# Designing a Nanobody Against a Clostridial SpoVG Family Protein

Target, SpoVG family protein from Clostridia: MNVGVKNLNLTNDPSNFTKAIGTICIEDVFHIEGVTVKRSKDDNIYVQLPQRAYIDKETQEKKYKDVCYPTNKELREQITKVVLESYYEKVKDREDLQEEAQKKTSKSVKSKSKKEEIIEEQEDEEVL

Starting nanobody, numbered sequentially along the chain: EVQLVESGGGLVQAGGSLRLSCVASGIDSDRSYLAWYRQPPGNERDWVATIVRKYTSYADSVKGRFTVSRDNAKNTLYLQMNSLEPEDTATYYCWDFTNKIWGQGTLVTVSS

This is the structural model for those sequences.
Amino acid sequence: MNVGVKNLNLTNDPSNFTKAIGTICIEDVFHIEGVTVKRSKDDNIYVQLPQRAYIDKETQEKKYKDVCYPTNKELREQITKVVLESYYEKVKDREDLQEEAQKKTSKSVKSKSKKEEIIEEQEDEEVL
Amino acid sequence: EVQLVESGGGLVQAGGSLRLSCVASGIDSDRSYLAWYRQPPGNERDWVATIVRKYTSYADSVKGRFTVSRDNAKNTLYLQMNSLEPEDTATYYCWDFTNKIWGQGTLVTVSS
């Protein structure tokens, strides 16, 4: 069964246990929105399908259950694989962009300092 | 150059444990994106576990039984496999997302 990621948007807050939210596509024709990538307290990264809240009649507690879910092991693992691969690719891309921005800022600082030194040398030569 | 060398595979009885190692060379440990994959006999290579910095993730079929970890001082990725099942029989590979390189693989056979 074909599973794809239509979109996956990283969250920005490091303290947020939800690390990404997005939409998957089954067989290129059926979308599931509200798929999340989450972090456990033990720093495990996992996929959660969309859920809805309900009140347990016996305990009166708010509980959650999946709105949709795979009925076989193979599809469940395919969803997990595809979403987590996309997640880690996007995390790497964000880190690469942050590194490029840091290098650009450092390079700009070096260029400014080099420019100032060159200007000062040229001005001294012309006065002298 | 990047090089990945797996070891620790072998024959183990169901319910047993095994620890795999992947020695990485030429990798910047601060930015390495490393994963374990496995290829069961006659099947395609499947994802097992990923470690990025301190964060880990697992395929549903191994969650709670397998633990991925790394030792940056030794440049080594580990896979601790507990409660092994015959379905875990496969060649296990180390993968580097950054350099797009595989190790040679180490065979794990789990007998009934």

The structures and binding effects described here are computed predictions, not measurements.

1. Step 1 makes two changes in CDR2 of the starting design, T56Q and S57F. The pair is predicted to weaken binding greatly, and the template stays as it was. In the template, Ser57 hydrogen-bonds to the target's Tyr88, while Thr56 pairs backbone to backbone with the target's Asp43 and Ile45. The model no longer places the altered binder reliably. A likely factor is that phenylalanine is far bulkier than serine and cannot make its side-chain hydrogen bond.

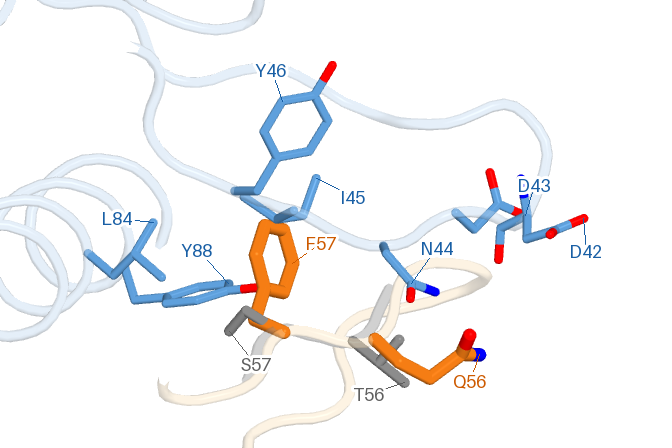
Close-up of S57F and T56Q laid onto the earlier pose, old side chains gray, new ones orange, and target residues including Asp43, Ile45 and Tyr88 blue. Only one of the repeated predictions is pictured each time, with dashes for its possible hydrogen bonds; some don't hold up in repeat predictions, and the text doesn't count them.

2. Step 2 tries Y55F with S57K, again in CDR2. Together they are predicted to destabilize the complex severely, so the template is kept. Tyr55 lies against the target's Arg39, Asp43 and Ile45, next to the Ser57 hydrogen bond with Tyr88. No dependable placement survives for either new residue. Phenylalanine keeps the ring but loses the hydroxyl, and lysine is much longer than serine; either could contribute, and the pair cannot separate them.

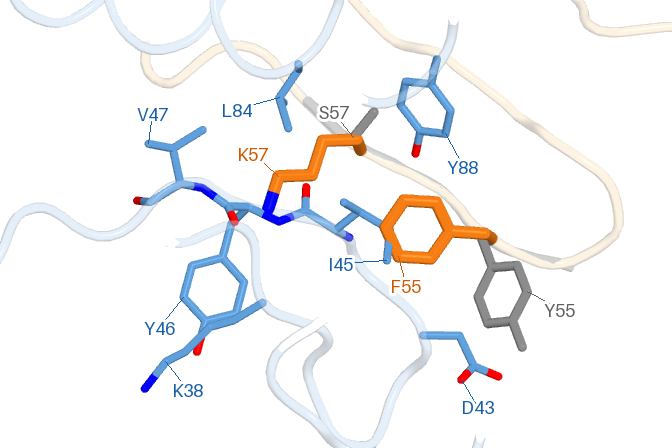
Close-up of Y55F and S57K laid onto the earlier pose, with target residues including Asp43, Ile45 and Tyr88.

3. Step 3 joins T50D in CDR2 to T98V in CDR3. This combination is predicted to be highly damaging, and the template does not change. Thr50 sits against the target's Tyr88, and Thr98 against its Lys92. Valine is close to threonine in size, whereas aspartate brings a negative charge to a site that faces an aromatic ring and lies near several acidic target residues. That charge is the more plausible culprit, though the paired test does not prove it.

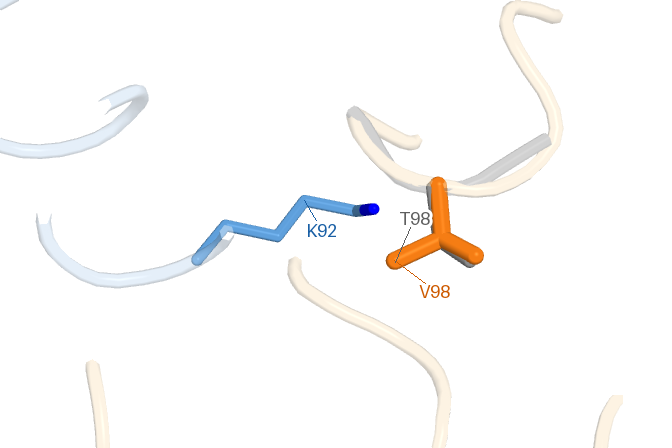
Close-up of T98V laid onto the earlier pose, with the target's Lys92.

4. Step 4 combines Y33F in CDR1 with Y58L in CDR2. The two are predicted to diminish binding drastically, leaving the template in place. Tyr33 rests on the target's Lys92 and hydrogen-bonds to its Glu95; Tyr58 makes only slight contact with Asn44 and Thr80. Phenylalanine lacks the hydroxyl needed for the bond to Glu95, which may be part of the loss. The contribution of Tyr58 remains unclear.

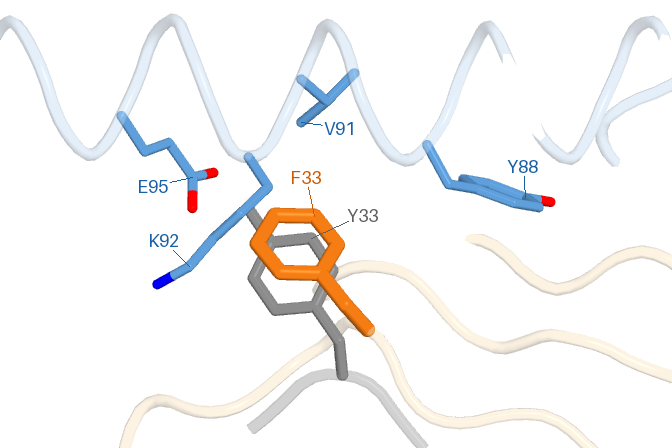
Close-up of Y33F, with the target's Tyr88, Val91, Lys92 and Glu95.

5. Step 5 returns to position 33 with Y33H and adds R53K in CDR2. This pair is predicted to strengthen binding, and both changes are carried into the template. His33 keeps the hydrogen bond to the target's Glu95 and touches Val91 as well as Lys92. Position 53 exchanges a salt bridge with Glu95 for one with Asp124. Elsewhere, the binder's Asp60 gains contact with Glu77, and its Phe97 with Glu89. Histidine, being both aromatic and polar, suits this mixed surface, but the gain belongs to the pair.

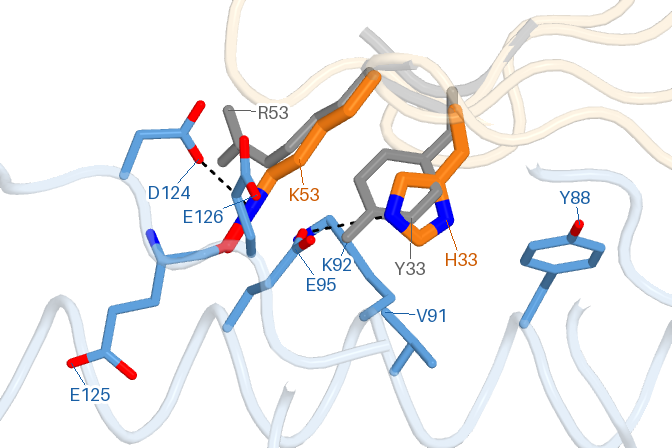
Close-up of Y33H and R53K, with target residues including Val91, Lys92, Glu95 and Asp124.

6. Step 6 swaps one basic residue for another at two sites, R31K in CDR1 and K54R in CDR2. The exchange is predicted to be tolerated, with binding about level, and the template is retained. Arg31 only grazes the target's Glu95, Glu99 and Gln102 here, and Lys31 has no lasting contact. Arg54 keeps the salt bridge to Asp43 and adds another to Glu126. Positive charge is preserved at both positions, which fits the small net effect.

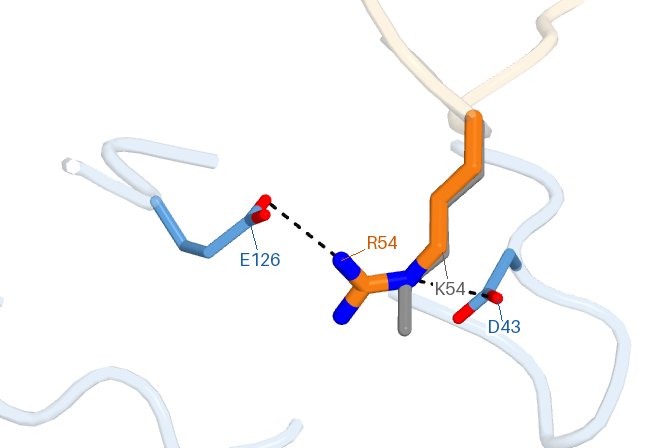
Close-up of K54R, with the target's Asp43 and Glu126.

7. Step 7 places asparagine at two CDR2 positions, T50N and K53N. The result is predicted to weaken binding heavily, and the template stands. Lys53 had a salt bridge with the target's Asp124, and Thr50 lay against Tyr88; neither contact can be relied on in the new model. Asparagine is uncharged, so it cannot replace the lysine's salt bridge. That probably matters, although T50N may also do harm.

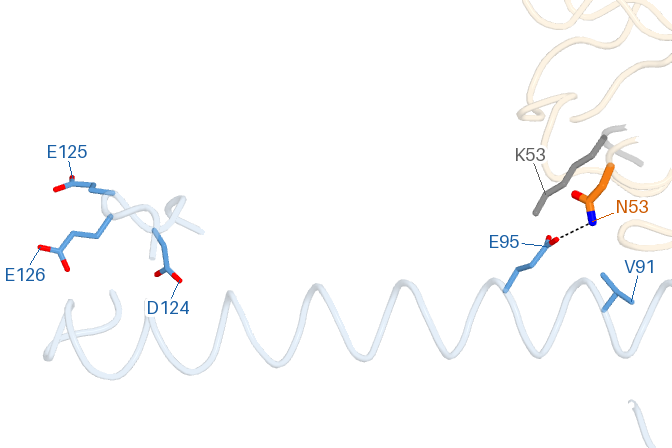
Close-up of K53N, with target residues including Glu95, Asp124 and Glu126.

8. Step 8 pairs D30S in CDR1 with V52Y in CDR2. It is predicted to be tolerated, neither helping nor hurting appreciably, and is not carried forward. Residue 30 has no steady target contact before or after. Tyr52 reaches well beyond valine's contact with the target's Tyr88, adding Val91 and Glu95, the latter with a hydrogen bond. His33, however, loses its own bond to Glu95 and its contacts with Val91 and Lys92, gaining only Tyr88. The new contacts seem to be paid for by the lost ones.

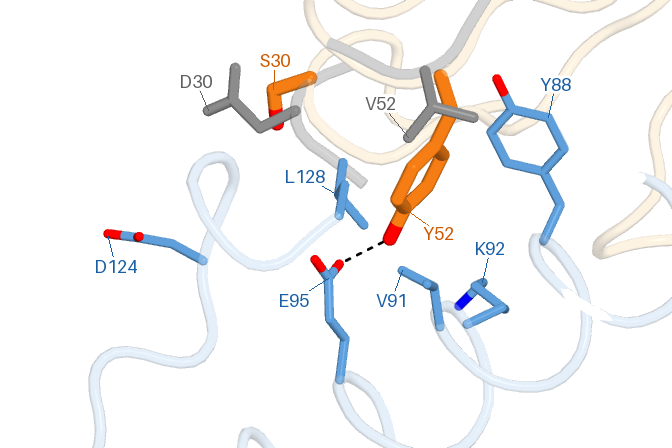
Close-up of V52Y and D30S, with target residues including Tyr88, Val91, Lys92 and Glu95.

9. Step 9 tests R31Y in CDR1 and F97G in CDR3. The pair is predicted to destabilize the complex strongly, and the template remains. Arg31 makes light contact near the target's Glu95 and Glu99, while Phe97 lies on Glu89. Tyrosine gives up the positive charge in an acidic neighborhood, and glycine has no side chain to fill phenylalanine's place. Both losses are reasonable suspects, and the model offers no trustworthy arrangement from which to choose.

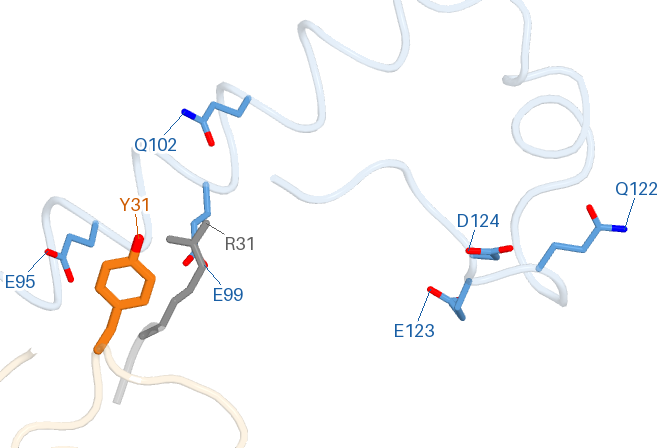
Close-up of R31Y, with target residues including Glu95, Glu99 and Gln102.

10. Step 10 revisits neighboring CDR2 positions with T56D and S57T. Binding is predicted to diminish sharply, and the template is unchanged. Thr56 joins the backbone pairing with the target's Asp43 and Ile45 and also hydrogen-bonds to Asn44; Ser57 bonds to Tyr88 and to the backbone of Ile45. Aspartate at 56 sets a negative charge beside the target's Asp43, a likely source of repulsion. Threonine is a milder substitution, but its share is unknown.

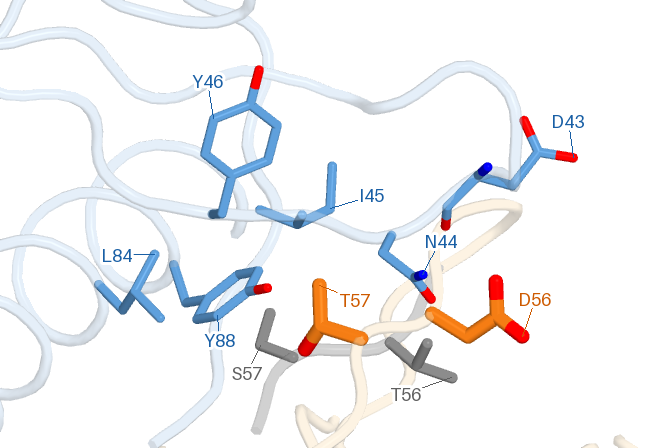
Close-up of S57T and T56D, with target residues including Asp43, Asn44, Ile45 and Tyr88.

11. Step 11 brings back V52Y, now with H33I in CDR1. This combination is predicted to boost binding by a large margin, and both changes enter the template. Ile33 settles against the target's Tyr88, Glu89 and Lys92, while Tyr52 contacts Tyr88, Val91, Lys92 and Glu95 and supplies the hydrogen bond to Glu95 that His33 used to make. Arg31 gains a backbone hydrogen bond to Lys92, and Lys100 a salt bridge with Glu89. Since V52Y was neutral beside His33, the benefit appears to depend on the partnership.

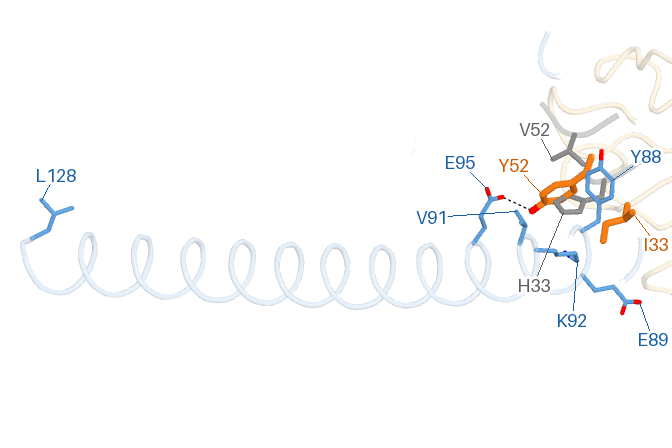
Close-up of H33I and V52Y, with target residues including Tyr88, Glu89, Lys92 and Glu95.

12. Step 12 changes the new template at R31P in CDR1 and F97D in CDR3. The two are predicted to be severely damaging, so neither is kept. Arg31 now forms salt bridges with the target's Asp96 and Glu99 besides its backbone bond to Lys92, and Phe97 lies against Glu85. Proline removes a positive charge that faces acids, and aspartate adds a negative one close to others. Electrostatics therefore offers a sensible reading of the loss.

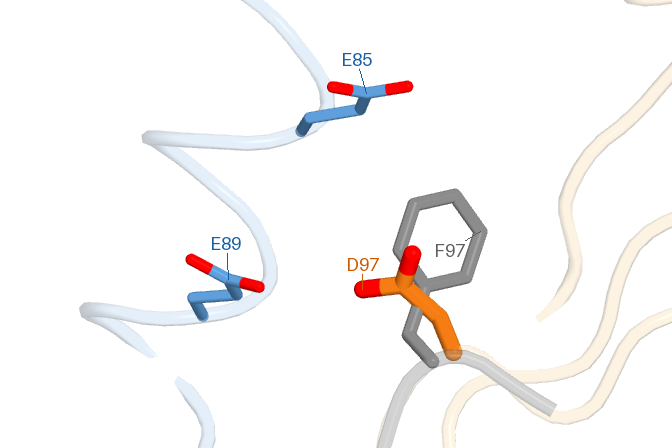
Close-up of F97D laid onto the earlier pose, with the target's Glu85 and Glu89.

13. Step 13 tries Y52K in CDR2 with F97Y in CDR3. Binding is predicted to weaken plainly, though not catastrophically, and the template holds. Lys52 makes a salt bridge with the target's Glu95 but keeps only Val91 of the broader surface Tyr52 covered. Tyr97 shifts from Glu85 to Tyr88 and Glu89. Lys53 also loses its salt bridge with Glu95. Lysine's charge seems a poor exchange for tyrosine's aromatic surface, though F97Y may share the blame.

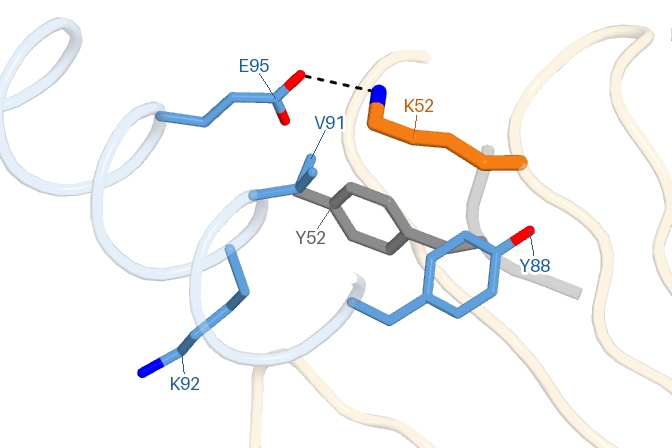
Close-up of Y52K, with the target's Tyr88, Val91, Lys92 and Glu95.

14. Step 14 alters two CDR2 tyrosines, Y55M and Y58A. The pair is predicted to be clearly damaging, and the template is retained. Met55 keeps the target's Ile45 and gains Tyr88, but leaves Arg39 and Asp43. Tyr58 had only a faint touch on Asn44, which alanine gives up. Salt bridges from Lys54 to Asp43 and from Lys100 to Glu89 vanish as well. Methionine is nonpolar and not aromatic, so it may suit the polar part of this patch less well.

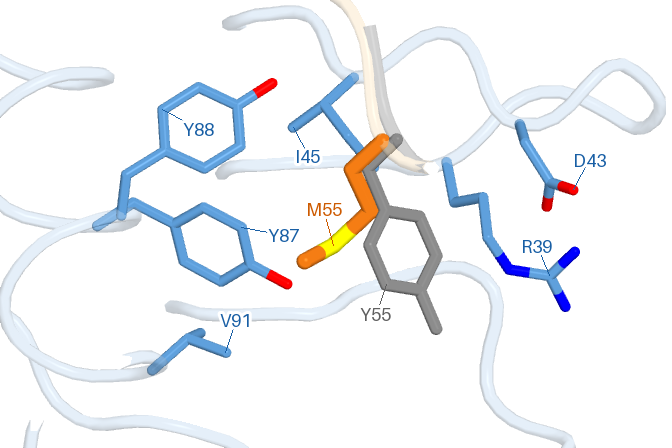
Close-up of Y55M, with target residues including Arg39, Asp43, Ile45 and Tyr88.

15. Step 15 introduces S57N and A59Q, both in CDR2. They are predicted to destabilize the complex greatly, and the template stays. Ser57 bonds to the target's Tyr88 and to the backbone of Ile45, while Ala59 just reaches Glu77. Asparagine can still hydrogen-bond, so lost polarity is not a sufficient explanation. Both new side chains are larger, and crowding is possible, but the unreliable placement leaves the cause open.

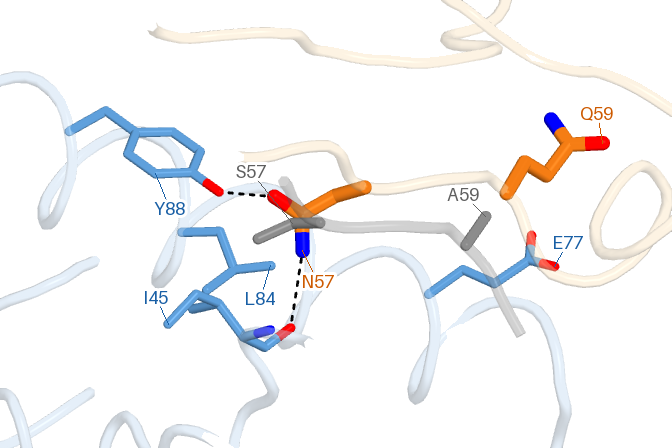
Close-up of S57N and A59Q, with the target's Ile45, Glu77, Leu84 and Tyr88.

16. Step 16 applies R31G and I33Y, both in CDR1. The pair is predicted to diminish binding severely, and the template is not replaced. Here the model still shows a usable interface, so the losses can be followed. Gly31 drops the salt bridges to the target's Asp96 and Glu99, keeping a faint touch on Lys92. Tyr33 retains Tyr88 but loses Glu89 and Lys92, and the Lys100 salt bridge with Glu89 also goes. Losing Arg31's charge probably contributes.

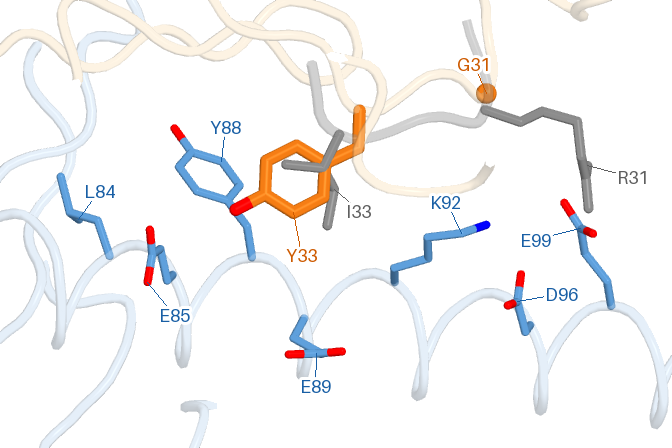
Close-up of I33Y and R31G, with target residues including Tyr88, Glu89, Lys92, Asp96 and Glu99.

17. Step 17 reverses position 52 with Y52V and adds Y58N, both in CDR2. Together they are predicted to weaken binding profoundly, and the template is left intact. Tyr52 covers the target's Tyr88, Val91, Lys92 and Glu95 and hydrogen-bonds to Glu95. Valine is smaller and cannot make that bond, a probable part of the loss. Tyr58 barely meets Asn44, so its contacts do not show how much Y58N matters.

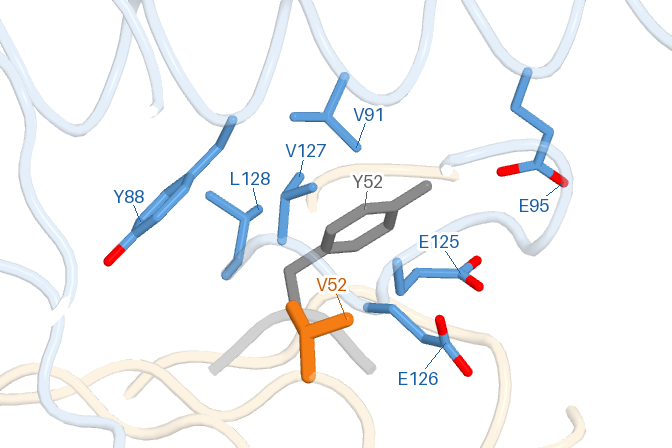
Close-up of Y52V, with target residues including Tyr88, Val91, Glu95 and Glu126.

The best design overall is the template set in step 11, which differs from the start by Y33I, V52Y and R53K: EVQLVESGGGLVQAGGSLRLSCVASGIDSDRSILAWYRQPPGNERDWVATIYKKYTSYADSVKGRFTVSRDNAKNTLYLQMNSLEPEDTATYYCWDFTNKIWGQGTLVTVSS

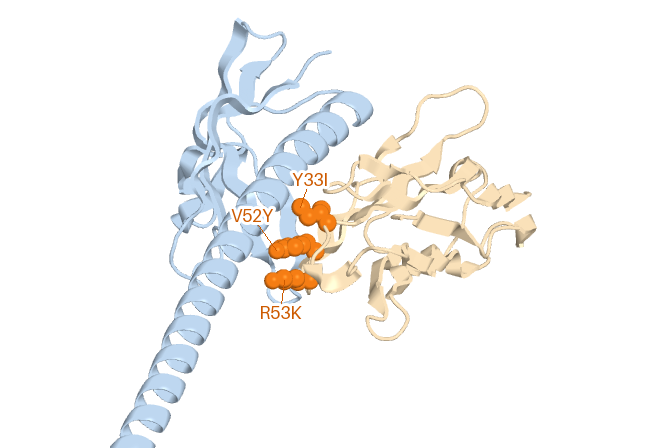
The whole final complex, target pale blue and binder pale orange, with the side chains that differ from the start shown as orange spheres.

What this target wants from a binder, as far as the predictions go, is an aromatic and nonpolar center ringed by positive charge. At the center, they favor isoleucine at 33 together with tyrosine at 52, covering the target's Tyr88 and Lys92 while Tyr52 bonds to Glu95. The pairing matters: Tyr52 brings no net gain beside His33, and both lysine and valine at 52 accompany losses.

Around that center, the target's acidic residues favor basic side chains. Arginine at 31 is the safest choice; lysine was tolerated in the earlier template, but tyrosine, proline and glycine all appear in losing pairs. Lysine serves well at 53, and either lysine or arginine at 54.

In CDR2, the predictions favor keeping Thr50, Tyr55, Thr56 and Ser57. Position 57 looks especially strict, since phenylalanine, lysine, threonine and asparagine all accompany large losses, though always with a second change. In CDR3, phenylalanine at 97 is preferred over the glycine, aspartate and tyrosine tried, with the same reservation.

The main thing to avoid is new negative charge facing the acidic surface: aspartate at 50, 56 or 97 comes with a large predicted loss each time. Bulk at 57 and the removal of basic residues at 31 or 53 also look risky. Because every step changes two positions, these remain guides to weigh rather than isolated effects.